Tuning a nanobody against NrdH-redoxin

NrdH-redoxin is a small bacterial redox protein that supplies electrons to ribonucleotide reductase. The site considered here combines a largely charged helical surface with a neighboring beta strand. All structures and outcomes below are computed, by predicting each complex and evaluating its interface, and none is measured.

The target sequence: MLNLYCATWCPDCKATVAYLNDKKISYNYIDIEKQPEDIVQKVVEVNGGDDWSVPTFENNGKWIGGQNFSKNKIPEYLKEIGI

The starting nanobody: DVQLVESGGGLVQAGGSLGLSCAASGTDFSAGIMGWYRQAPGKQREMVATSAFYRPDKYADSAKGRFTISRDNAKNTVYLQMNSLKPEDTAVYYCNYLVKTSTGVYEDYWGQGTQVTVSS

This is the structural model for those sequences.
Amino acid sequence: MLNLYCATWCPDCKATVAYLNDKKISYNYIDIEKQPEDIVQKVVEVNGGDDWSVPTFENNGKWIGGQNFSKNKIPEYLKEIGI
Amino acid sequence: DVQLVESGGGLVQAGGSLGLSCAASGTDFSAGIMGWYRQAPGKQREMVATSAFYRPDKYADSAKGRFTISRDNAKNTVYLQMNSLKPEDTAVYYCNYLVKTSTGVYEDYWGQGTQVTVSS
Repeated sequence: MLNLYCATWCPDCKATVAYLNDKKISYNYIDIEKQPEDIVQKVVEVNGGDDWSVPTFENNGKWIGGQNFSKNKIPEYLKEIGI
Repeated sequence: DVQLVESGGGLVQAGGSLGLSCAASGTDFSAGIMGWYRQAPGKQREMVATSAFYRPDKYADSAKGRFTISRDNAKNTVYLQMNSLKPEDTAVYYCNYLVKTSTGVYEDYWGQGTQVTVSS
């Protein structure tokens, strides 16, 4: 199942949620600003190790970070992590 | 295929020490982020320690000063030395390996876990 790491104020996250809802794709919404430090650090690592970025996508141990996010590529991101 | 195998778990009395090891096959640990996580009964899995080539090792507050992560890249093995053990350290300990693929996707690999039981 898709785990989507987001911030509630983030426009790219809002666009991603709108896409997922429109396509009726199931996901868990995870607010990165409410997570324990070890979860935040995992998201930092999959974004190159300096800082976290959103939206970050995870499914079954496959991660795509948000550093080079383009909303036009959401279908490609989902395909790369097995959705 | 990547496989991670933990070993070194067991029963130990409070105040004692235990060394865990995790051997990898199908990959080279030197390229990714290695970690030890644990899960106590009825609790969420939590990070204990991580090691990455581009930063200092990181530890959970509960582990600082007592546990040491280390690695032997020639043996493709990561270790967790646990000292001054407490009953609350009782958990299944998991090895984790996180690596970036050539397509930019990060892949997360987990071992099967090794049980550590700390008796009072």

In the starting model, the nanobody's framework residue M47 meets target D38, while in CDR2, Y54 and R55 engage target E45 and K58 rests on target Q41. In CDR3, L98, V105, Y106 and D108 reach from target K42 and V46 on the helix to the strand around W63. Each mutant is compared with the parent sequence, meaning the best design up to that point.

What happens when S30Y, G32A, K58I and V105R are made together? Predicted affinity rises, and this mutant becomes the parent sequence. In CDR3, V105 lies against target K62 and I64, whereas arginine keeps the I64 contact and reaches target E80 to form a salt bridge. I58 only grazes target Q41, and CDR1 positions 30 and 32 have no lasting contact before or after. The salt bridge is a plausible contributor, but no single substitution can take the credit.

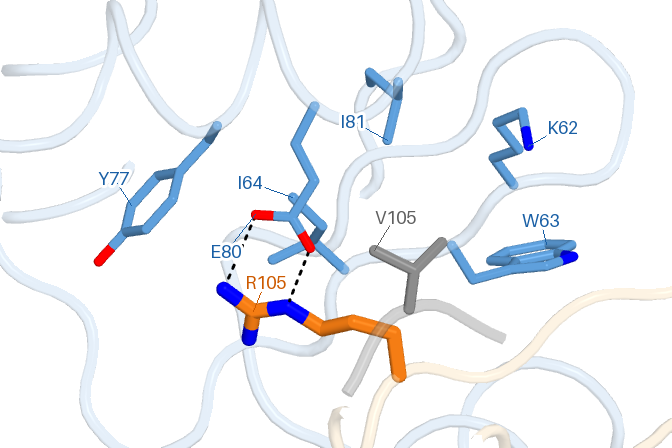
V105R near target K62, I64 and E80, with the old side chain in gray, the new one in orange and target residues in blue. Each close-up shows one of several predicted models, with close polar atoms joined by dashes; the discussion ignores those that don't recur across predictions.

How does A31V fare? Predicted binding is essentially unchanged, so the parent sequence stays. Neither alanine nor valine at this CDR1 position keeps in touch with the target, which probably leaves the extra bulk with nothing to do.

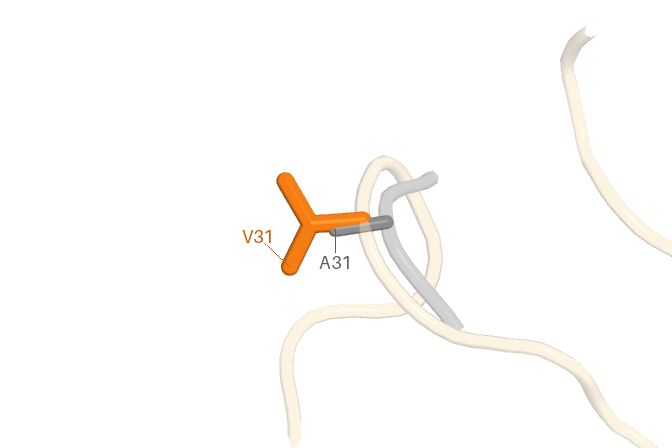
A31V, with no target residue near enough to appear.

What about Y54H, N96E, L98D and D108M combined? Predicted affinity falls sharply. In the parent sequence, L98 sits against target K42 and V46, while D108 forms a salt bridge with K42 and a hydrogen bond with target W63. The nanobody's Y54 and N96 contribute little direct contact. The mutant cannot be placed reliably on the target, so blaming the loss of the leucine and aspartate is an inference.

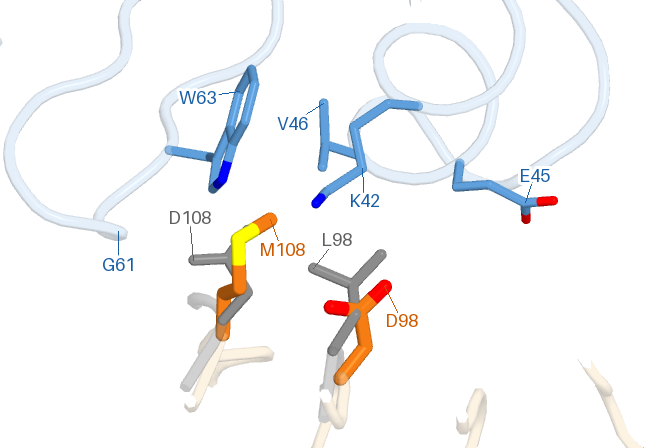
L98D and D108M, overlaid on the parent's pose, near target K42, V46 and W63.

What do L98K and Y106F do as a pair? They are strongly disfavored by the calculation, which finds no dependable binding arrangement. Lysine would put a positive charge beside target K42 and the nonpolar V46. Y106 also touches V46, and its backbone hydrogen-bonds to that of target W63. Phenylalanine removes only a hydroxyl, making lysine the likelier culprit, though this pair cannot separate them.

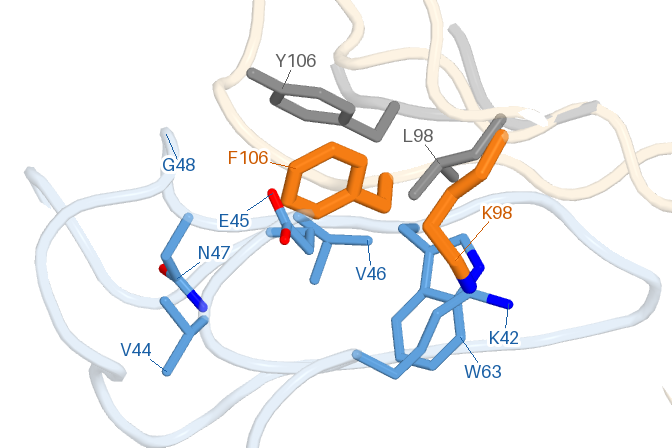
Y106F and L98K, overlaid on the parent's pose, near target K42, V46 and W63.

How does the design respond to I33A with F53R? Predicted binding is improved, and both are carried forward. Shortening I33 in CDR1 removes its contact with target E45, while CDR2 position 53 has no stable contact either way. Nearby, the nanobody's T50 gains a hydrogen bond to target Q41, and A52 settles against Q41 and E45. Meanwhile M47 loses its hydrogen bond to target D38, and L98 its contact with K42. The interface seems to resettle, but these trades do not clearly explain the gain.

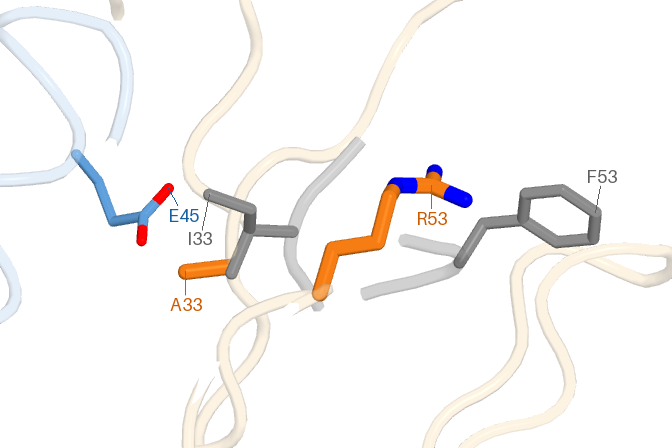
I33A and F53R, shown with target E45.

What follows from A52G? The substitution is computed to be favorable and joins the parent sequence. Without its methyl group, this CDR2 residue leaves target Q41 and only brushes E45. The nanobody's T50 loses its hydrogen bond, but R55 now lies against target Q41 and L98 regains K42. Glycine's small size or flexibility may let those larger side chains seat better.

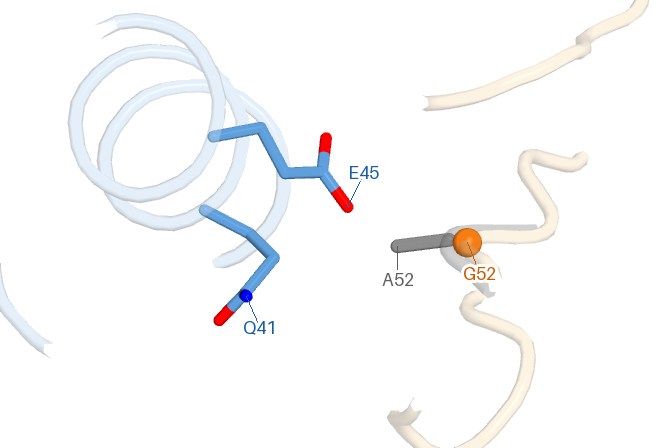
A52G beside target Q41 and E45.

What is the effect of R55S with N96E? Predicted binding is greatly reduced. Serine hydrogen-bonds to target Q41 but gives up arginine's salt bridge with E45. In CDR3, E96 gains a salt bridge with target K42, while L98 loses its contact there. Even with further hydrogen bonds to Q41 from the nanobody's T50 and P56, the new polar contacts apparently cannot replace what is lost.

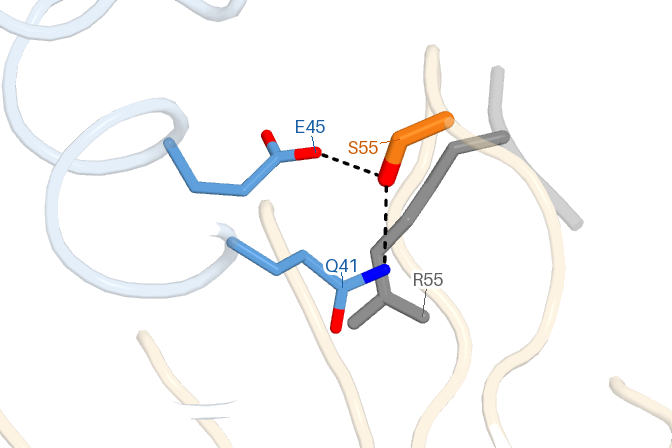
R55S beside target Q41 and E45.

How do A33L and Y106F fare together? Predicted affinity falls. L33 fits against target Q41, K42 and E45, and F106 keeps the tyrosine's contacts while adding E45. However, the nanobody's R55 loses both Q41 and its E45 salt bridge, and I58 comes away from target D38. The larger residue at 33 may crowd CDR2 off the helix, although neither substitution is tested alone.

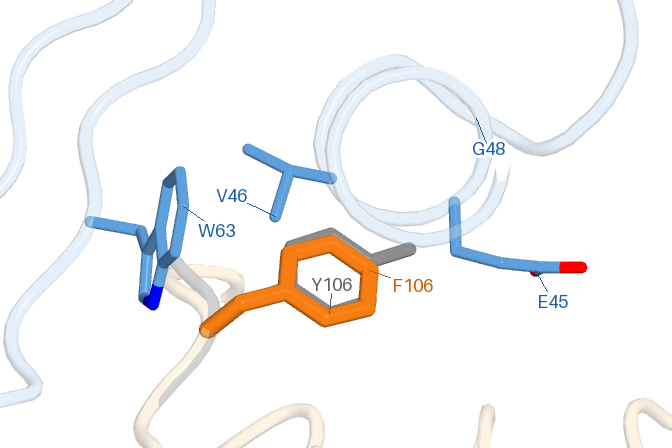
Y106F among target E45, V46, G48 and W63.

What does Y106K do? It is expected to reduce affinity severely, and the model no longer settles on a bound position. Lysine could in principle keep the backbone hydrogen bond with target W63, so the trouble probably lies in replacing an aromatic ring with a flexible, charged chain against target V46.

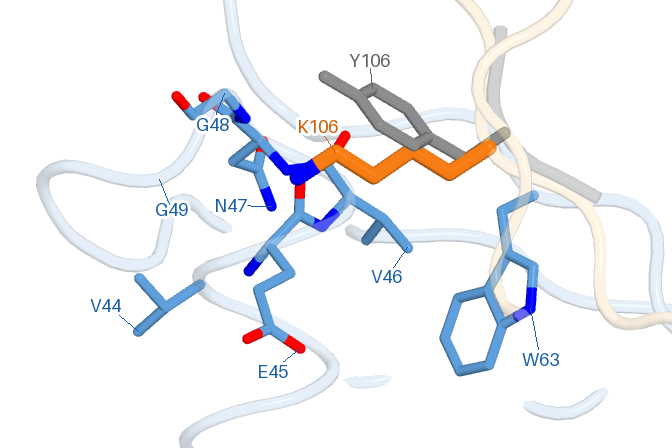
Y106K, overlaid on the parent's pose, near target E45, V46 and W63.

And Y106R? Predicted affinity drops steeply, with no trustworthy complex to inspect. Arginine has a flat end group that can stack against other residues, but it is charged and seems a poor stand-in for tyrosine on target V46.

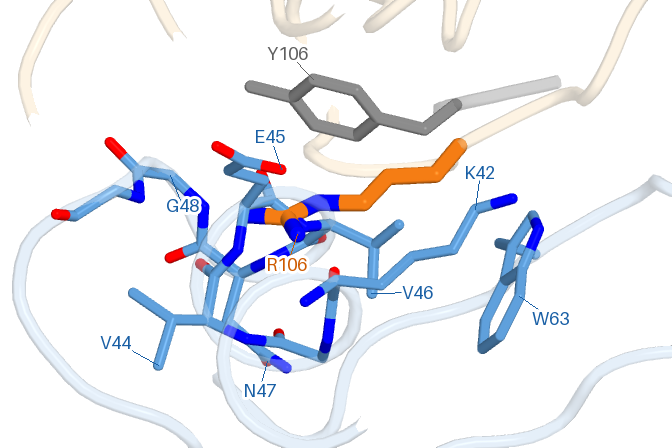
Y106R, overlaid on the parent's pose, near target E45, V46 and W63.

What about the opposite charge, Y106D? This is computed to be highly unfavorable, and the nanobody's placement is uncertain. Since both signs of charge fare badly, the likely need at this position is an uncharged ring that covers target V46.

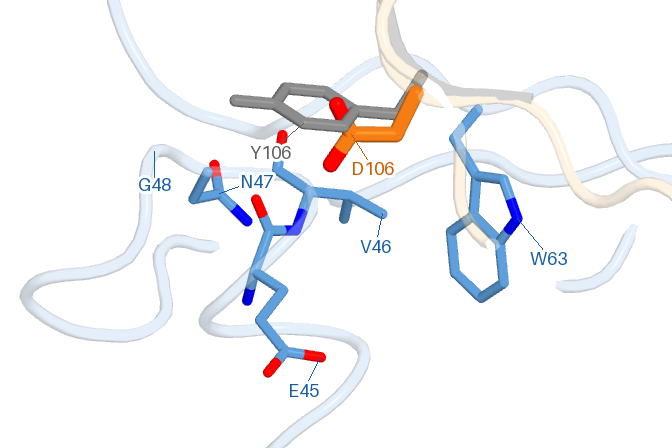
Y106D, overlaid on the parent's pose, near target E45, V46 and W63.

What happens with L98E and D108Y? Predicted binding is sharply reduced, and no reliable complex emerges. Glutamate at 98 might seem a partner for target K42, but it also brings charge to V46, while tyrosine at 108 removes an existing salt bridge with K42. Either change could be responsible.

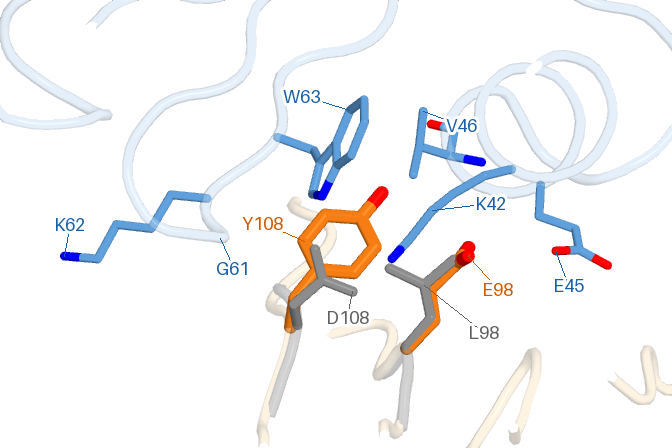
D108Y and L98E, overlaid on the parent's pose, near target K42, V46, G61 and W63.

What if A32G, G52A, I58K and R105V restore the starting residues at those positions? Predicted affinity falls a long way. V105 still touches target I64 but loses the salt bridge with E80. I58, which in this parent spans target E37, D38 and Q41, gives way to a lysine that pairs with E37 and keeps Q41 but leaves D38. The R55 and L98 contacts gained with G52 also disappear. This supports the parent's residues as a group, without ranking them.

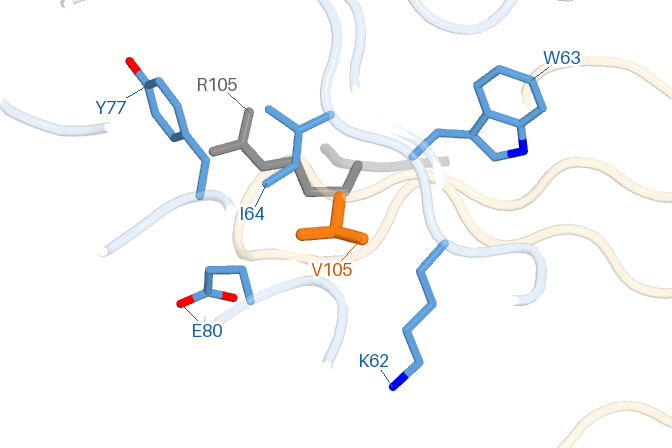
R105V near target K62, I64 and E80.

How does I58F compare? The calculation strongly disfavors it. Phenylalanine touches the same target residues, E37, D38 and Q41, so the local contacts do not explain the result. Elsewhere, the nanobody's R55 shifts from target Q41 to G49, L98 shifts from K42 to E45, and R105 sits less snugly against E80. The bulkier ring may nudge the whole interface out of position.

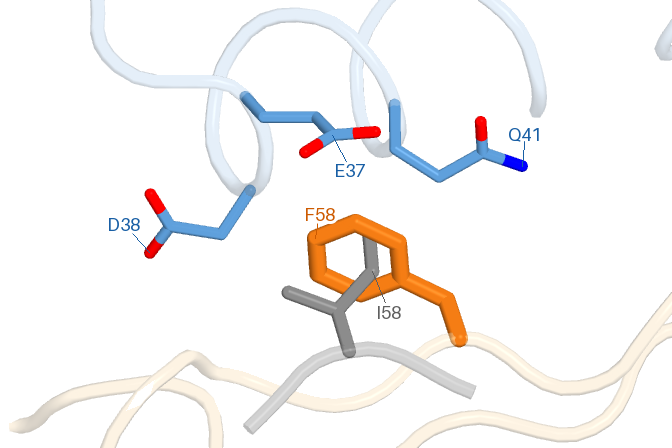
I58F beside target E37, D38 and Q41.

What does D108Y do by itself? Predicted binding is greatly reduced, leaving the bound arrangement in doubt. Aspartate pairs with target K42, hydrogen-bonds to W63 and makes a backbone hydrogen bond with G61. Although it sits near the like-charged target E58, a small acid appears to suit this spot far better than a large neutral ring.

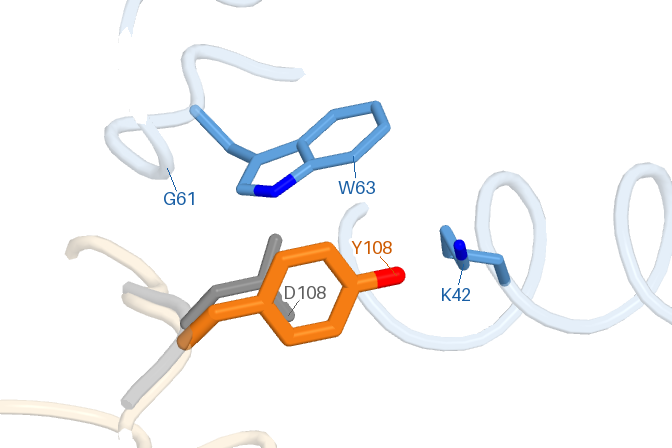
D108Y near target K42, G61 and W63.

And L98K alone? It is computed to be very unfavorable, with no convincing placement on the target. Lysine thus does great harm even with Y106 intact, probably because it faces the positive charge of target K42 and replaces leucine's nonpolar contact with V46.

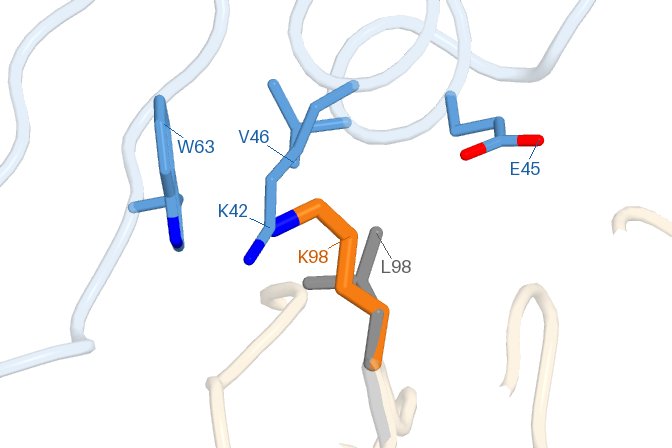
L98K, overlaid on the parent's pose, near target K42, E45 and V46.

What comes of A32G with R55P? The pair is expected to reduce affinity and is not kept. Position 32 only skims target E45 either way, but proline loses arginine's salt bridge with E45 and its contact with Q41. New hydrogen bonds from the nanobody's R53 to E45 and from T50 to Q41 may compensate in part.

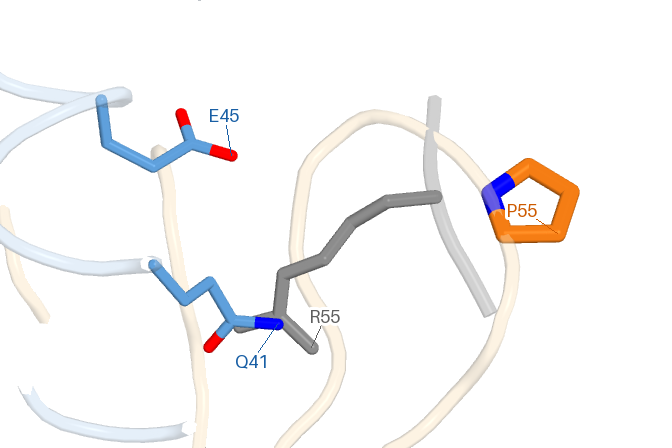
R55P beside target Q41 and E45.

The best design overall carries S30Y, G32A, I33A, A52G, F53R, K58I and V105R. Its predicted binding is far better than that of the starting nanobody, and its interface is modelled with confidence.

Its sequence: DVQLVESGGGLVQAGGSLGLSCAASGTDFYAAAMGWYRQAPGKQREMVATSGRYRPDIYADSAKGRFTISRDNAKNTVYLQMNSLKPEDTAVYYCNYLVKTSTGRYEDYWGQGTQVTVSS

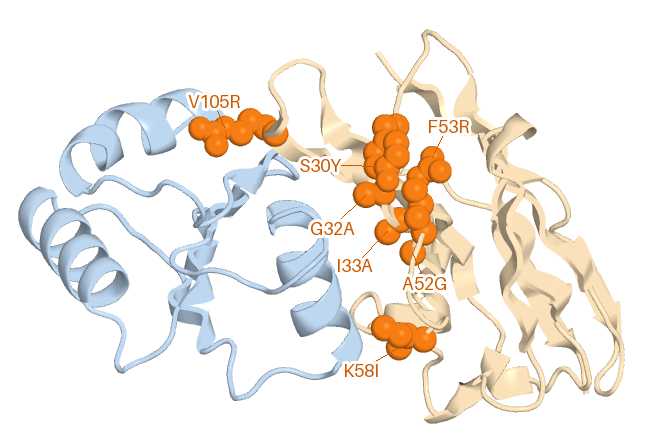
The final complex, with the target in pale blue, the nanobody in pale orange and side chains that differ from the start as orange spheres.

Against this target, the predictions favor nonpolar contact at V46, flanked by matched charges. In the nanobody's CDR3, that means leucine at 98 against target K42 and V46, an aromatic residue such as tyrosine at 106 with its backbone paired to target W63, and aspartate at 108 to meet target K42, G61 and W63. Arginines at 55 and 105 reach target E45 and E80, although their support comes only from combined substitutions. Isoleucine at 58 covers target E37, D38 and Q41, while M47 and E107 complete the contact at target D38 and K62.

The predictions also favor leaving room near target Q41 and E45, with glycine at nanobody position 52 and probably a small residue at 33. They disfavor charge at 98 or 106, a bulky neutral residue at 108, phenylalanine at 58, and changes that break the salt bridge between R55 and target E45, even when other contacts appear in its place.